Shaping a nanobody against GPW/gp25

The binder covered a helix and the neighbouring strands of GPW/gp25, a protein from Alphaproteobacteria. This surface offered hydrophobic side chains, exposed backbone for hydrogen bonding, and several arginines. All structures and effects on binding described here were computational predictions, not experimental measurements.

Target sequence: MDRNDGQPLKGWPHVQQSIAVILMTPIGSRVMRRDFGSEVPLLIDRPMTSQVVLALYAAVADALARWEPRFRLVGVQMAQPTASGAITIRVRGEYQGDIVDTDVEMT

Starting nanobody: QVQLQESGGGLVQAGGSLRLSCVASGRTFSLDITVWFRQAPGKERKFVAAINDDDTLYAESVKGRFTISRDNAKNTVHLQMNSLKPEDTAVYYCHSYSERTYRDYWGKGTQVTVSS

In silico complex, binder last:
Amino acid sequence: MDRNDGQPLKGWPHVQQSIAVILMTPIGSRVMRRDFGSEVPLLIDRPMTSQVVLALYAAVADALARWEPRFRLVGVQMAQPTASGAITIRVRGEYQGDIVDTDVEMT
Amino acid sequence: QVQLQESGGGLVQAGGSLRLSCVASGRTFSLDITVWFRQAPGKERKFVAAINDDDTLYAESVKGRFTISRDNAKNTVHLQMNSLKPEDTAVYYCHSYSERTYRDYWGKGTQVTVSS
């Protein structure tokens, strides 16, 4: 029971914030760092076709490998929109030997 | 127990071709996303190509030169790499992911070296 009960991973909140910033930032949108971010914002409004599913996975994998190498991506899932219409992407990966999840609210 | 094993890497001259294979034991590739990644020394891992039941996707740097395909009867995904360039030199990894079960598997990688 409860291998990480009450024991936060060191540095995980900072990595969570970094992941969120990377995925929410459209590539080319920052004046000082035009290659920073991901292609994810371009995909979240499109119908969830098989092609978009592949593109979403690739966009997350490439962005996180470039900008947050401390986190090893395992999987990506787009959750149902909230009542407000916000779209959430659940990102699962490995950090410091543990499997972790973080939700990134887009929009 | 699912295991992925890559093969087909090696040394090839620029302009040449290689065909990589990723073989799965213990499962089929149906309904899974299967992805080739590559990692050059000292660089981050990069997406190369992906396939599922309906579609394929390629990184822009390999589009028109690489072709991903799947043979469900042999539980194998292939990456045909044509017109190889020195910048294609990397370890190539096969990855399978199921969005429904949220599980993934990685192969150990196969080295591709393209000399000029």
């Amino acid at each position: 029971m409860d291998r990480n009960d009450g024991q936060p991973l060191k540095g995980w909140p900072h990595v969570q914030q970094s992941i969120a910033v990377i995925l929410m930032t459209p590539i080319g949108s920052r004046v000082m760092r035009r290659d920073f971010g991901s292609e994810v914002p371009l995909l979240i409004d499109r119908p969830m076709t098989s092609q978009v599913v592949l593109a979403l996975y690739a966009a997350v994998a490439d962005a996180l490998a470039r900008w947050e190498p401390r986190f090893r991506l395992v999987g990506v899932q787009m959750a149902q929109p909230t009542a407000s219409g916000a779209i959430t992407i659940r990102v699962r990966g490995e950090y410091q030997g543990d499997i972790v999840d973080t939700d990134v609210e887009m929009t | 127990q699912v295991q992925l094993q890559e093969s087909g890497g090696g040394l090839v001259q620029a302009g040449g071709s290689l065909r990589l294979s990723c073989v799965a034991s213990g499962r089929t590739f149906s309904l899974d996303i299967t992805v080739w990644f590559r990692q050059a020394p000292g660089k981050e891992r990069k997406f190369v190509a992906a396939i599922n039941d309906d579609d394929t996707l390629y990184a822009e740097s390999v589009k028109g030169r690489f072709t991903i395909s799947r043979d469900n009867a042999k539980n194998t995904v292939h990456l045909q790499m044509n017109s190889l360039k020195p910048e294609d030199t990397a370890v190539y990894y096969c990855h399978s992911y199921s969005e429904r079960t949220y599980r993934d598997y990685w192969g150990k990688g196969t080295q591709v070296t393209v000399s000029s």

Numbering runs sequentially along each chain, not by an antibody scheme. Changes are always in the binder, and three-letter names denote target residues unless marked otherwise. Each design was built from and compared with the reference, the best so far.

1. The changes were isoleucine 33 to leucine, asparagine 52 to aspartate, tyrosine 97 to arginine and aspartate 104 to asparagine. The originals had contacted Leu54, Ser50, Tyr57 and Arg72, respectively. The calculation strongly disfavored this design. No reliable pose emerged, though arginine may have suited the tyrosine's largely nonpolar site poorly.

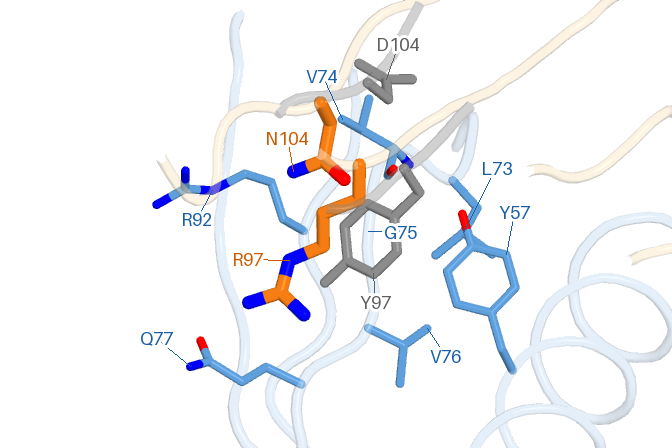
Tyrosine 97 to arginine and aspartate 104 to asparagine, old side chains gray and new orange, with target residues including Tyr57 and Val74 blue. Throughout, dashed lines are the polar contacts of just the one model drawn; only those that persist from model to model count as bonds in the text.

2. Asparagine 52 to leucine and leucine 57 to threonine altered two neighbours of Leu54. Glutamate 99 to glutamine and tyrosine 102 to phenylalanine altered CDR3 residues that had grazed Val76 and rested against Gln77 and Arg92, respectively. Predicted affinity increased greatly, and this became the reference. Binder Leu52 traded a Ser50 hydrogen bond for packing across Ser50, Val53 and Leu54. The glutamine hydrogen-bonded to Val76's backbone, and the phenylalanine additionally covered Gly75, Val76 and Arg90. Better nonpolar burial probably helped, though no change was isolated.

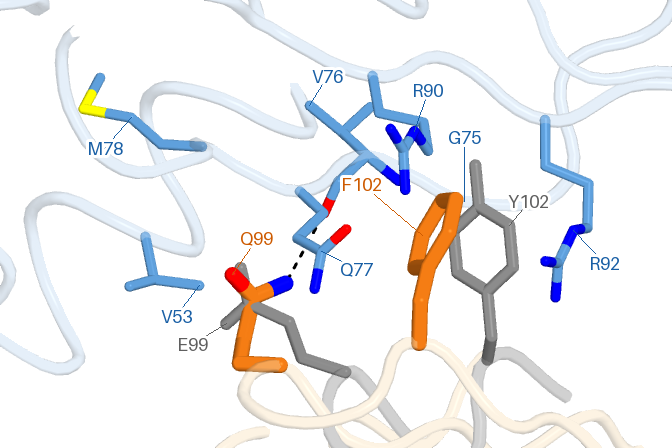
Tyrosine 102 to phenylalanine and glutamate 99 to glutamine, near Val76 and Arg92.

3. Next came alanine 50 to methionine, aspartate 55 to serine, tyrosine 97 to arginine and aspartate 104 to asparagine. The old residues had, in order, grazed Leu54, hydrogen-bonded to Ser50, lain against Tyr57 and formed a salt bridge with Arg92. The modelled interface deteriorated sharply. Placement was uncertain, but the arginine was again a suspect.

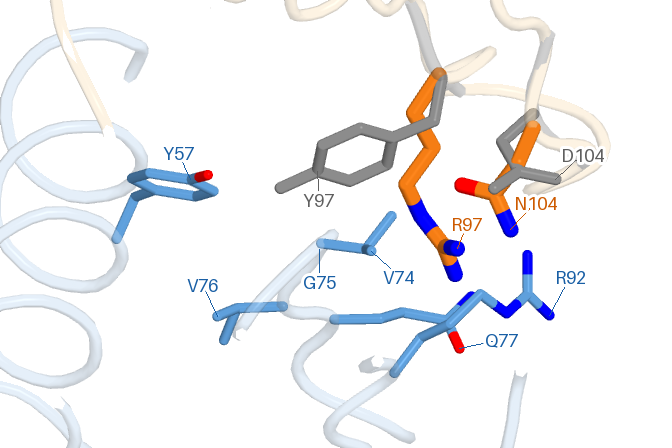
Tyrosine 97 to arginine and aspartate 104 to asparagine, overlaid on the reference pose near Tyr57 and Arg92.

4. This design combined leucine 52 to tyrosine, tyrosine 97 to phenylalanine, glutamine 99 to serine and threonine 101 to serine. The leucine had covered Leu54, the tyrosine and glutamine had hydrogen-bonded to Val76's backbone, and the threonine had brushed Gln77. The modelled interaction got much weaker. Both Val76 bonds vanished, as did position 97's packing against Tyr57, plausibly explaining the decline.

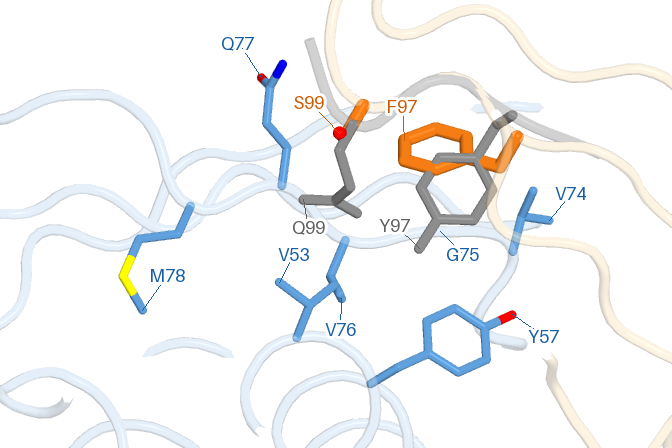
Tyrosine 97 to phenylalanine and glutamine 99 to serine, near Tyr57 and Val76.

5. Isoleucine 33 to glutamate, aspartate 53 to histidine, aspartate 55 to leucine and aspartate 104 to asparagine replaced one partner of Val53, two of Ser50 and one of Arg92. Predicted affinity decreased steeply. Without a dependable pose, charge beside the nonpolar helix face was only one possible cause.

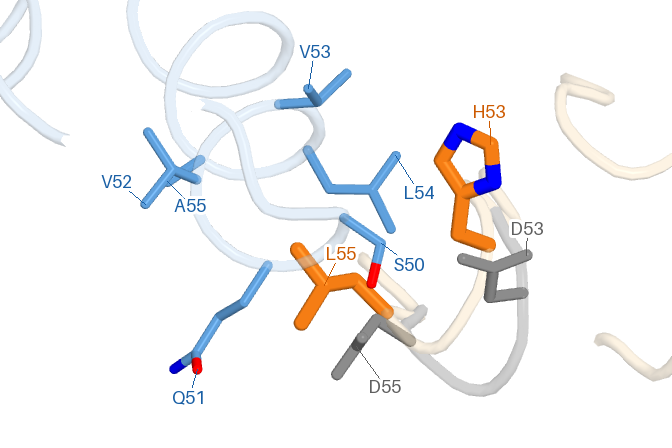
Aspartate 55 to leucine and aspartate 53 to histidine, overlaid on the reference pose near Ser50 and Gln51.

6. Within CDR3, serine 98 went to aspartate, threonine 101 to alanine, arginine 103 to tyrosine and aspartate 104 to alanine. Only the last had held a firm contact, its salt bridge with Arg92. The modelled interface improved, giving a new reference. Binder Tyr103 and Ala104 both settled against Val74, the alanine adding a backbone-to-backbone hydrogen bond. Fitting along this strand apparently outweighed the lost charge pair.

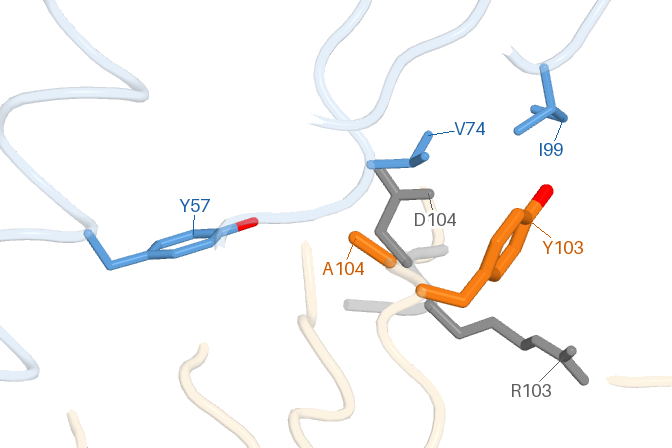
Aspartate 104 to alanine and arginine 103 to tyrosine near Val74, with the old binder overlaid on the new pose.

7. Aspartate 53 to arginine and aspartate 54 to phenylalanine changed CDR2 residues that lacked stable target contacts. The calculation favored the pair, and both were carried forward. The arginine merely grazed Ser50 and the phenylalanine found no lasting partner, so contacts did not explain the gain.

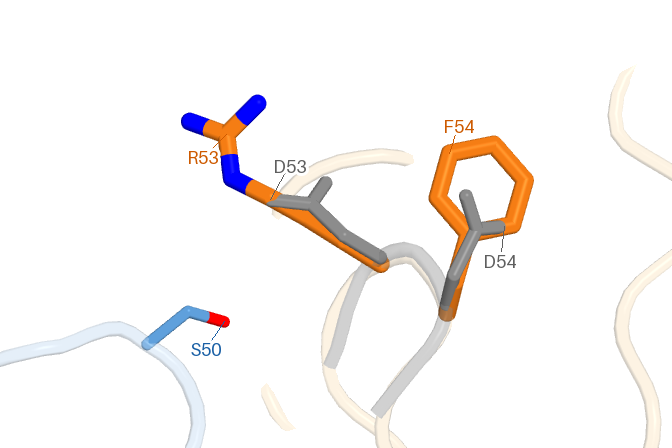
Aspartate 53 to arginine and aspartate 54 to phenylalanine, near Ser50.

8. Threonine 34 to valine and phenylalanine 54 to aspartate, at noncontacting positions, accompanied threonine 57 to aspartate beside Leu54 and phenylalanine 102 to isoleucine on the strands. The modelled interaction weakened greatly. The isoleucine kept only Gln77 among the ring's partners, and a carboxylate now lay against Leu54; either could have been costly.

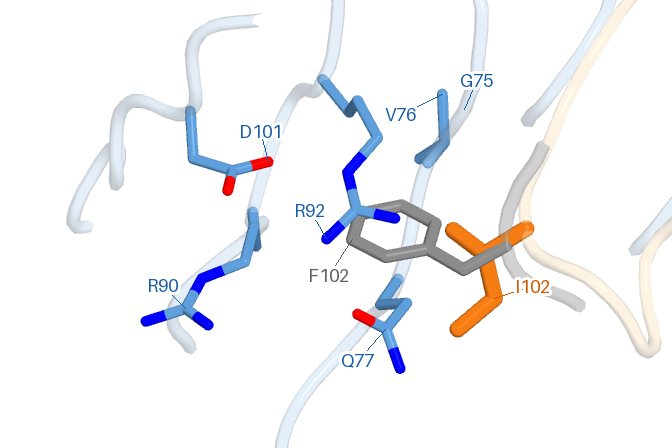
Phenylalanine 102 to isoleucine, near Gln77, Arg90 and Arg92.

9. Phenylalanine 29 to isoleucine and threonine 34 to valine altered CDR1 residues with no persistent target contact. Predicted affinity was essentially unchanged, and the reference stayed. Neither replacement engaged the target, which probably explained the tolerance.

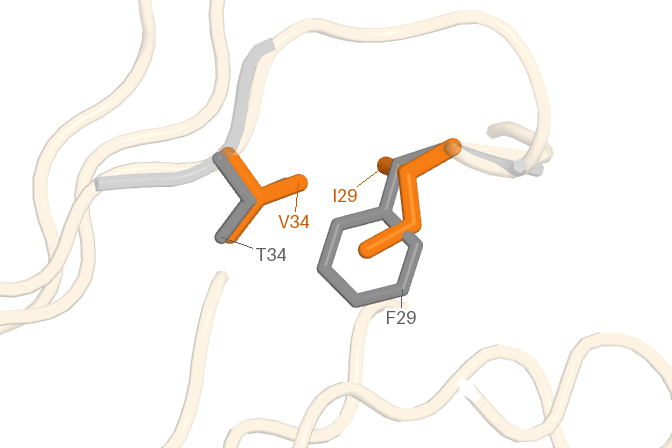
Phenylalanine 29 to isoleucine and threonine 34 to valine, with no target residue nearby.

10. Tyrosine 97 to aspartate and phenylalanine 102 to tyrosine replaced rings that had lain against Tyr57 and the strands. The design was heavily disfavored by the calculation. The aspartate hydrogen-bonded to Tyr57 and Val76 but lost Val74 and Gly75, while the new tyrosine lost Gly75 and Val76. Hydrogen bonds seemingly could not substitute for that packing.

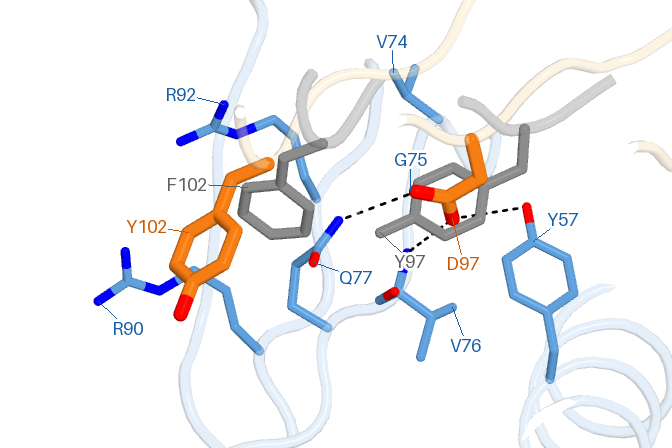
Phenylalanine 102 to tyrosine and tyrosine 97 to aspartate, near Tyr57 and Gly75.

11. Isoleucine 33 to valine and tyrosine 97 to histidine changed partners of Tyr57, while alanine 50 to methionine and tyrosine 103 to tryptophan changed neighbours of Leu54 and Val74. The modelled interface deteriorated badly. The methionine reached Ala58, but the histidine lacked the Val76 hydrogen bond and the tryptophan left Val74 for Arg92, suggesting a poorer fit along the strand.

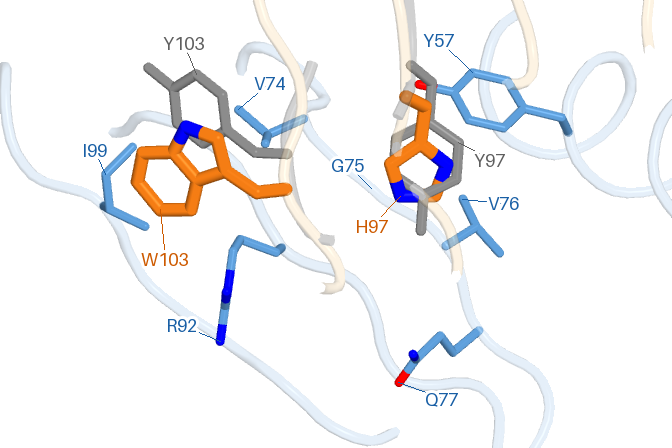
Tyrosine 97 to histidine and tyrosine 103 to tryptophan, near Tyr57 and Val74.

12. Leucine 31 to aspartate and alanine 101 to isoleucine, at positions with little or no contact, joined leucine 52 to asparagine on the helix and phenylalanine 102 to isoleucine on the strands. Predicted affinity decreased. The asparagine hydrogen-bonded to Ser50 but lost Val53, and binder Ile102 missed Val76 and Arg90. Reduced packing was the likely cost.

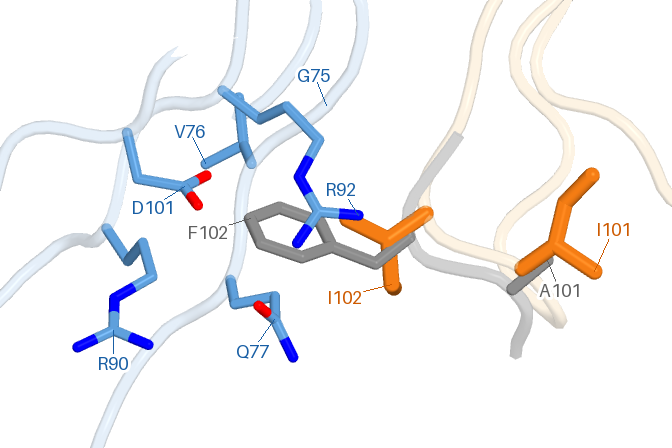
Phenylalanine 102 to isoleucine and alanine 101 to isoleucine, near Gln77 and Arg92.

13. Leucine 52 to arginine and threonine 56 to valine, both near Leu54, came with phenylalanine 102 to glutamate and tyrosine 103 to histidine, where the old rings had covered the strands. The modelled interaction got far weaker. The glutamate made only a Gln77 hydrogen bond, with no salt bridge to the nearby arginines, and binder Tyr97 lost its Val76 bond. This patch seemed to prefer a ring to a complementary charge.

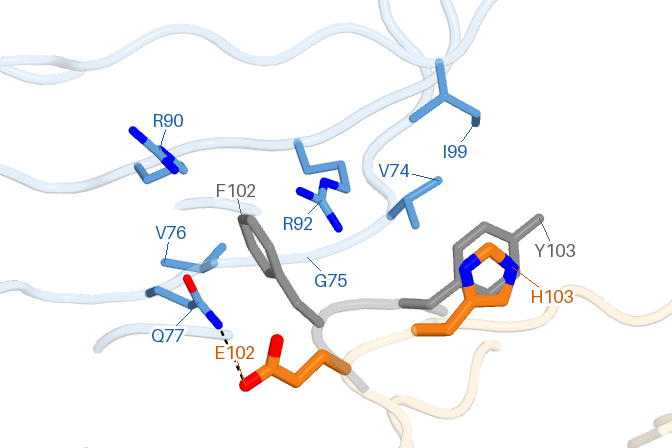
Phenylalanine 102 to glutamate and tyrosine 103 to histidine, near Val74, Gln77 and Arg92.

14. Tyrosine 97 to arginine, alanine 101 to threonine, phenylalanine 102 to arginine and alanine 104 to aspartate altered the loop spanning Tyr57, Val74 and Arg92. The calculation strongly disfavored the result. It found no convincing pose, perhaps because two packing rings had become positive charges near target arginines.

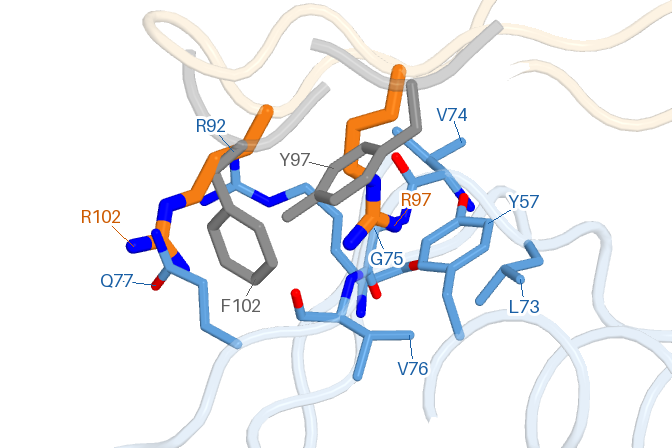
Phenylalanine 102 to arginine and tyrosine 97 to arginine, overlaid on the reference pose near Tyr57 and Arg92.

15. Aspartate 55 to asparagine, threonine 57 to valine, phenylalanine 102 to glutamine and tyrosine 103 to methionine replaced partners of Ser50, Leu54, Arg92 and Val74, respectively. Predicted affinity decreased sharply. The binder could not be placed reliably; removing adjacent aromatic rings may have contributed.

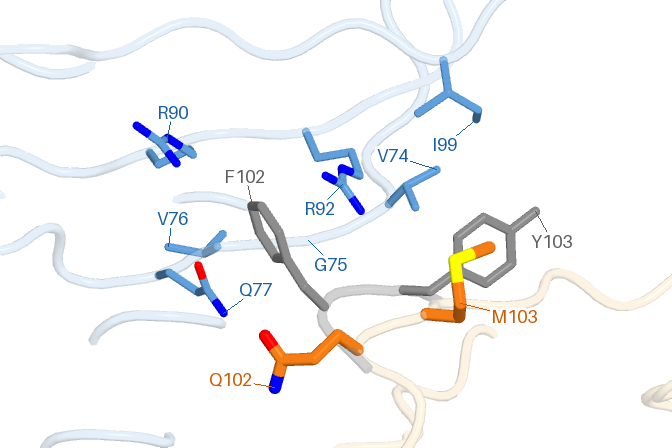
Phenylalanine 102 to glutamine and tyrosine 103 to methionine, overlaid on the reference pose near Val74 and Arg92.

16. Isoleucine 33 to threonine and tyrosine 97 to aspartate changed residues touching Tyr57, alongside isoleucine 51 to leucine near Leu54 and aspartate 55 to tyrosine at Ser50. The modelled interface deteriorated severely. The pose was uncertain, but more polar surroundings may have suited Tyr57 poorly.

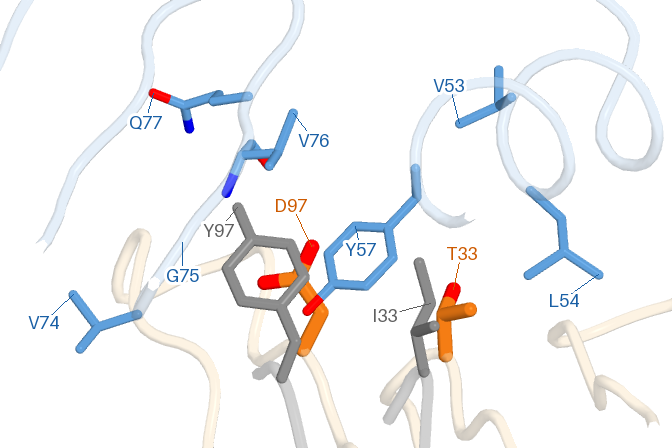
Tyrosine 97 to aspartate and isoleucine 33 to threonine, near Leu54 and Tyr57.

17. Isoleucine 33 to leucine, threonine 57 to glycine, tyrosine 97 to arginine and tyrosine 103 to arginine replaced side chains that together covered Leu54, Tyr57 and Val74. The modelled interaction became much weaker. As with every design carrying binder Arg97, no trustworthy pose appeared, although that change was never tested alone.

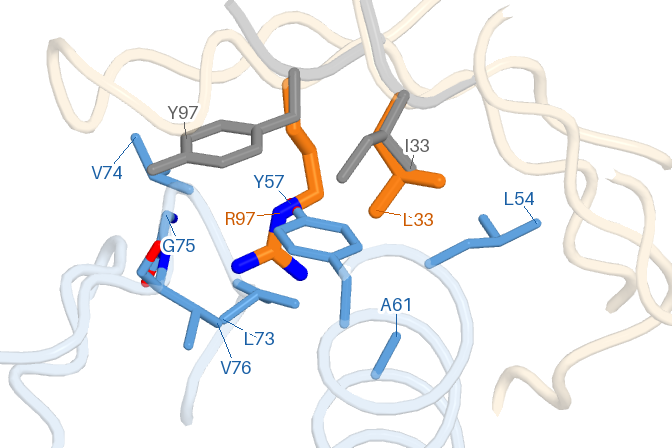
Tyrosine 97 to arginine and isoleucine 33 to leucine, overlaid on the reference pose near Tyr57.

18. Alanine 50 to aspartate and threonine 56 to isoleucine altered light contacts with Leu54, while phenylalanine 102 to isoleucine and tyrosine 103 to lysine altered packing on the strands. Predicted affinity decreased greatly. No clear pose resulted, possibly reflecting lost rings and new charges beside nonpolar residues.

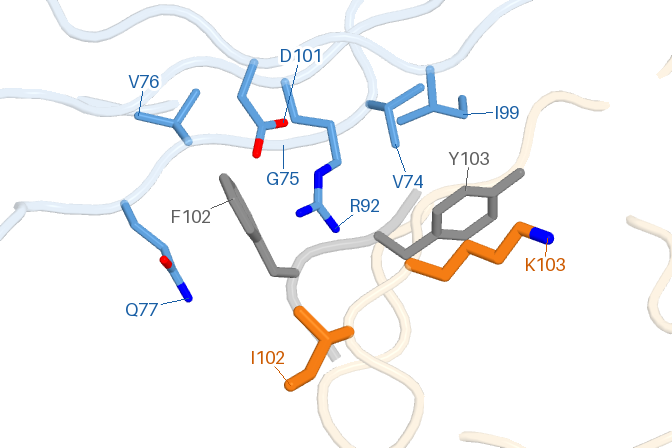
Phenylalanine 102 to isoleucine and tyrosine 103 to lysine, overlaid on the reference pose near Val74 and Arg92.

19. Leucine 52 to asparagine and threonine 57 to leucine, both against Leu54, joined the noncontacting phenylalanine 54 to serine and, between Tyr57 and the strand, tyrosine 97 to histidine. The calculation disfavored this design. The asparagine and serine hydrogen-bonded to Ser50, but the histidine retained only Tyr57. Lost contacts with the strand and Val53 probably outweighed the new bonds.

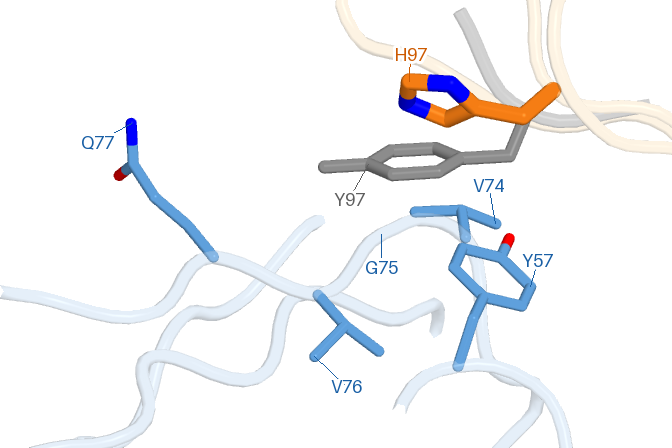
Tyrosine 97 to histidine, near Tyr57 and Val76.

Design 7 was the best overall, with a confidently modelled interface and predicted affinity far above the start. It carried the changes from designs 2, 6 and 7.

Final sequence: QVQLQESGGGLVQAGGSLRLSCVASGRTFSLDITVWFRQAPGKERKFVAAILRFDTTYAESVKGRFTISRDNAKNTVHLQMNSLKPEDTAVYYCHSYDQRAFYAYWGKGTQVTVSS

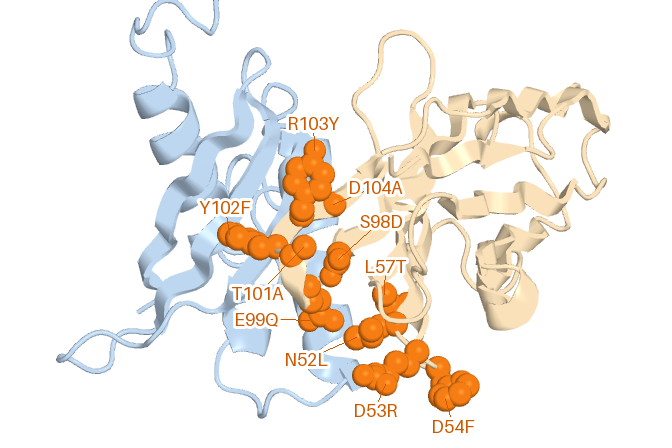
The final complex, target pale blue and binder pale orange, with side chains that differ from the start as orange spheres.

On the target's strands, the predictions favored aromatic packing combined with backbone hydrogen bonds. Binder Tyr97 linked Tyr57 to the strand and bonded to Val76's backbone, binder Phe102 spread over Gly75 to Gln77, Arg90 and Arg92, and binder Tyr103 and the small Ala104 fitted against Val74.

On the helix, they favored binder Leu52 and Thr57 against Leu54, with binder Asp55 hydrogen-bonding to Ser50. The binder's Ile33, Val35 and His95 surrounded target Tyr57, while its framework rings at 37, 47 and 106 extended the interface.

The predictions argued against placing charge on these nonpolar patches or trading packing for extra polar bonds. Every design that replaced binder Tyr97 or Phe102 was disfavored, even with similar rings, although those changes always came with others and their individual costs remained an inference.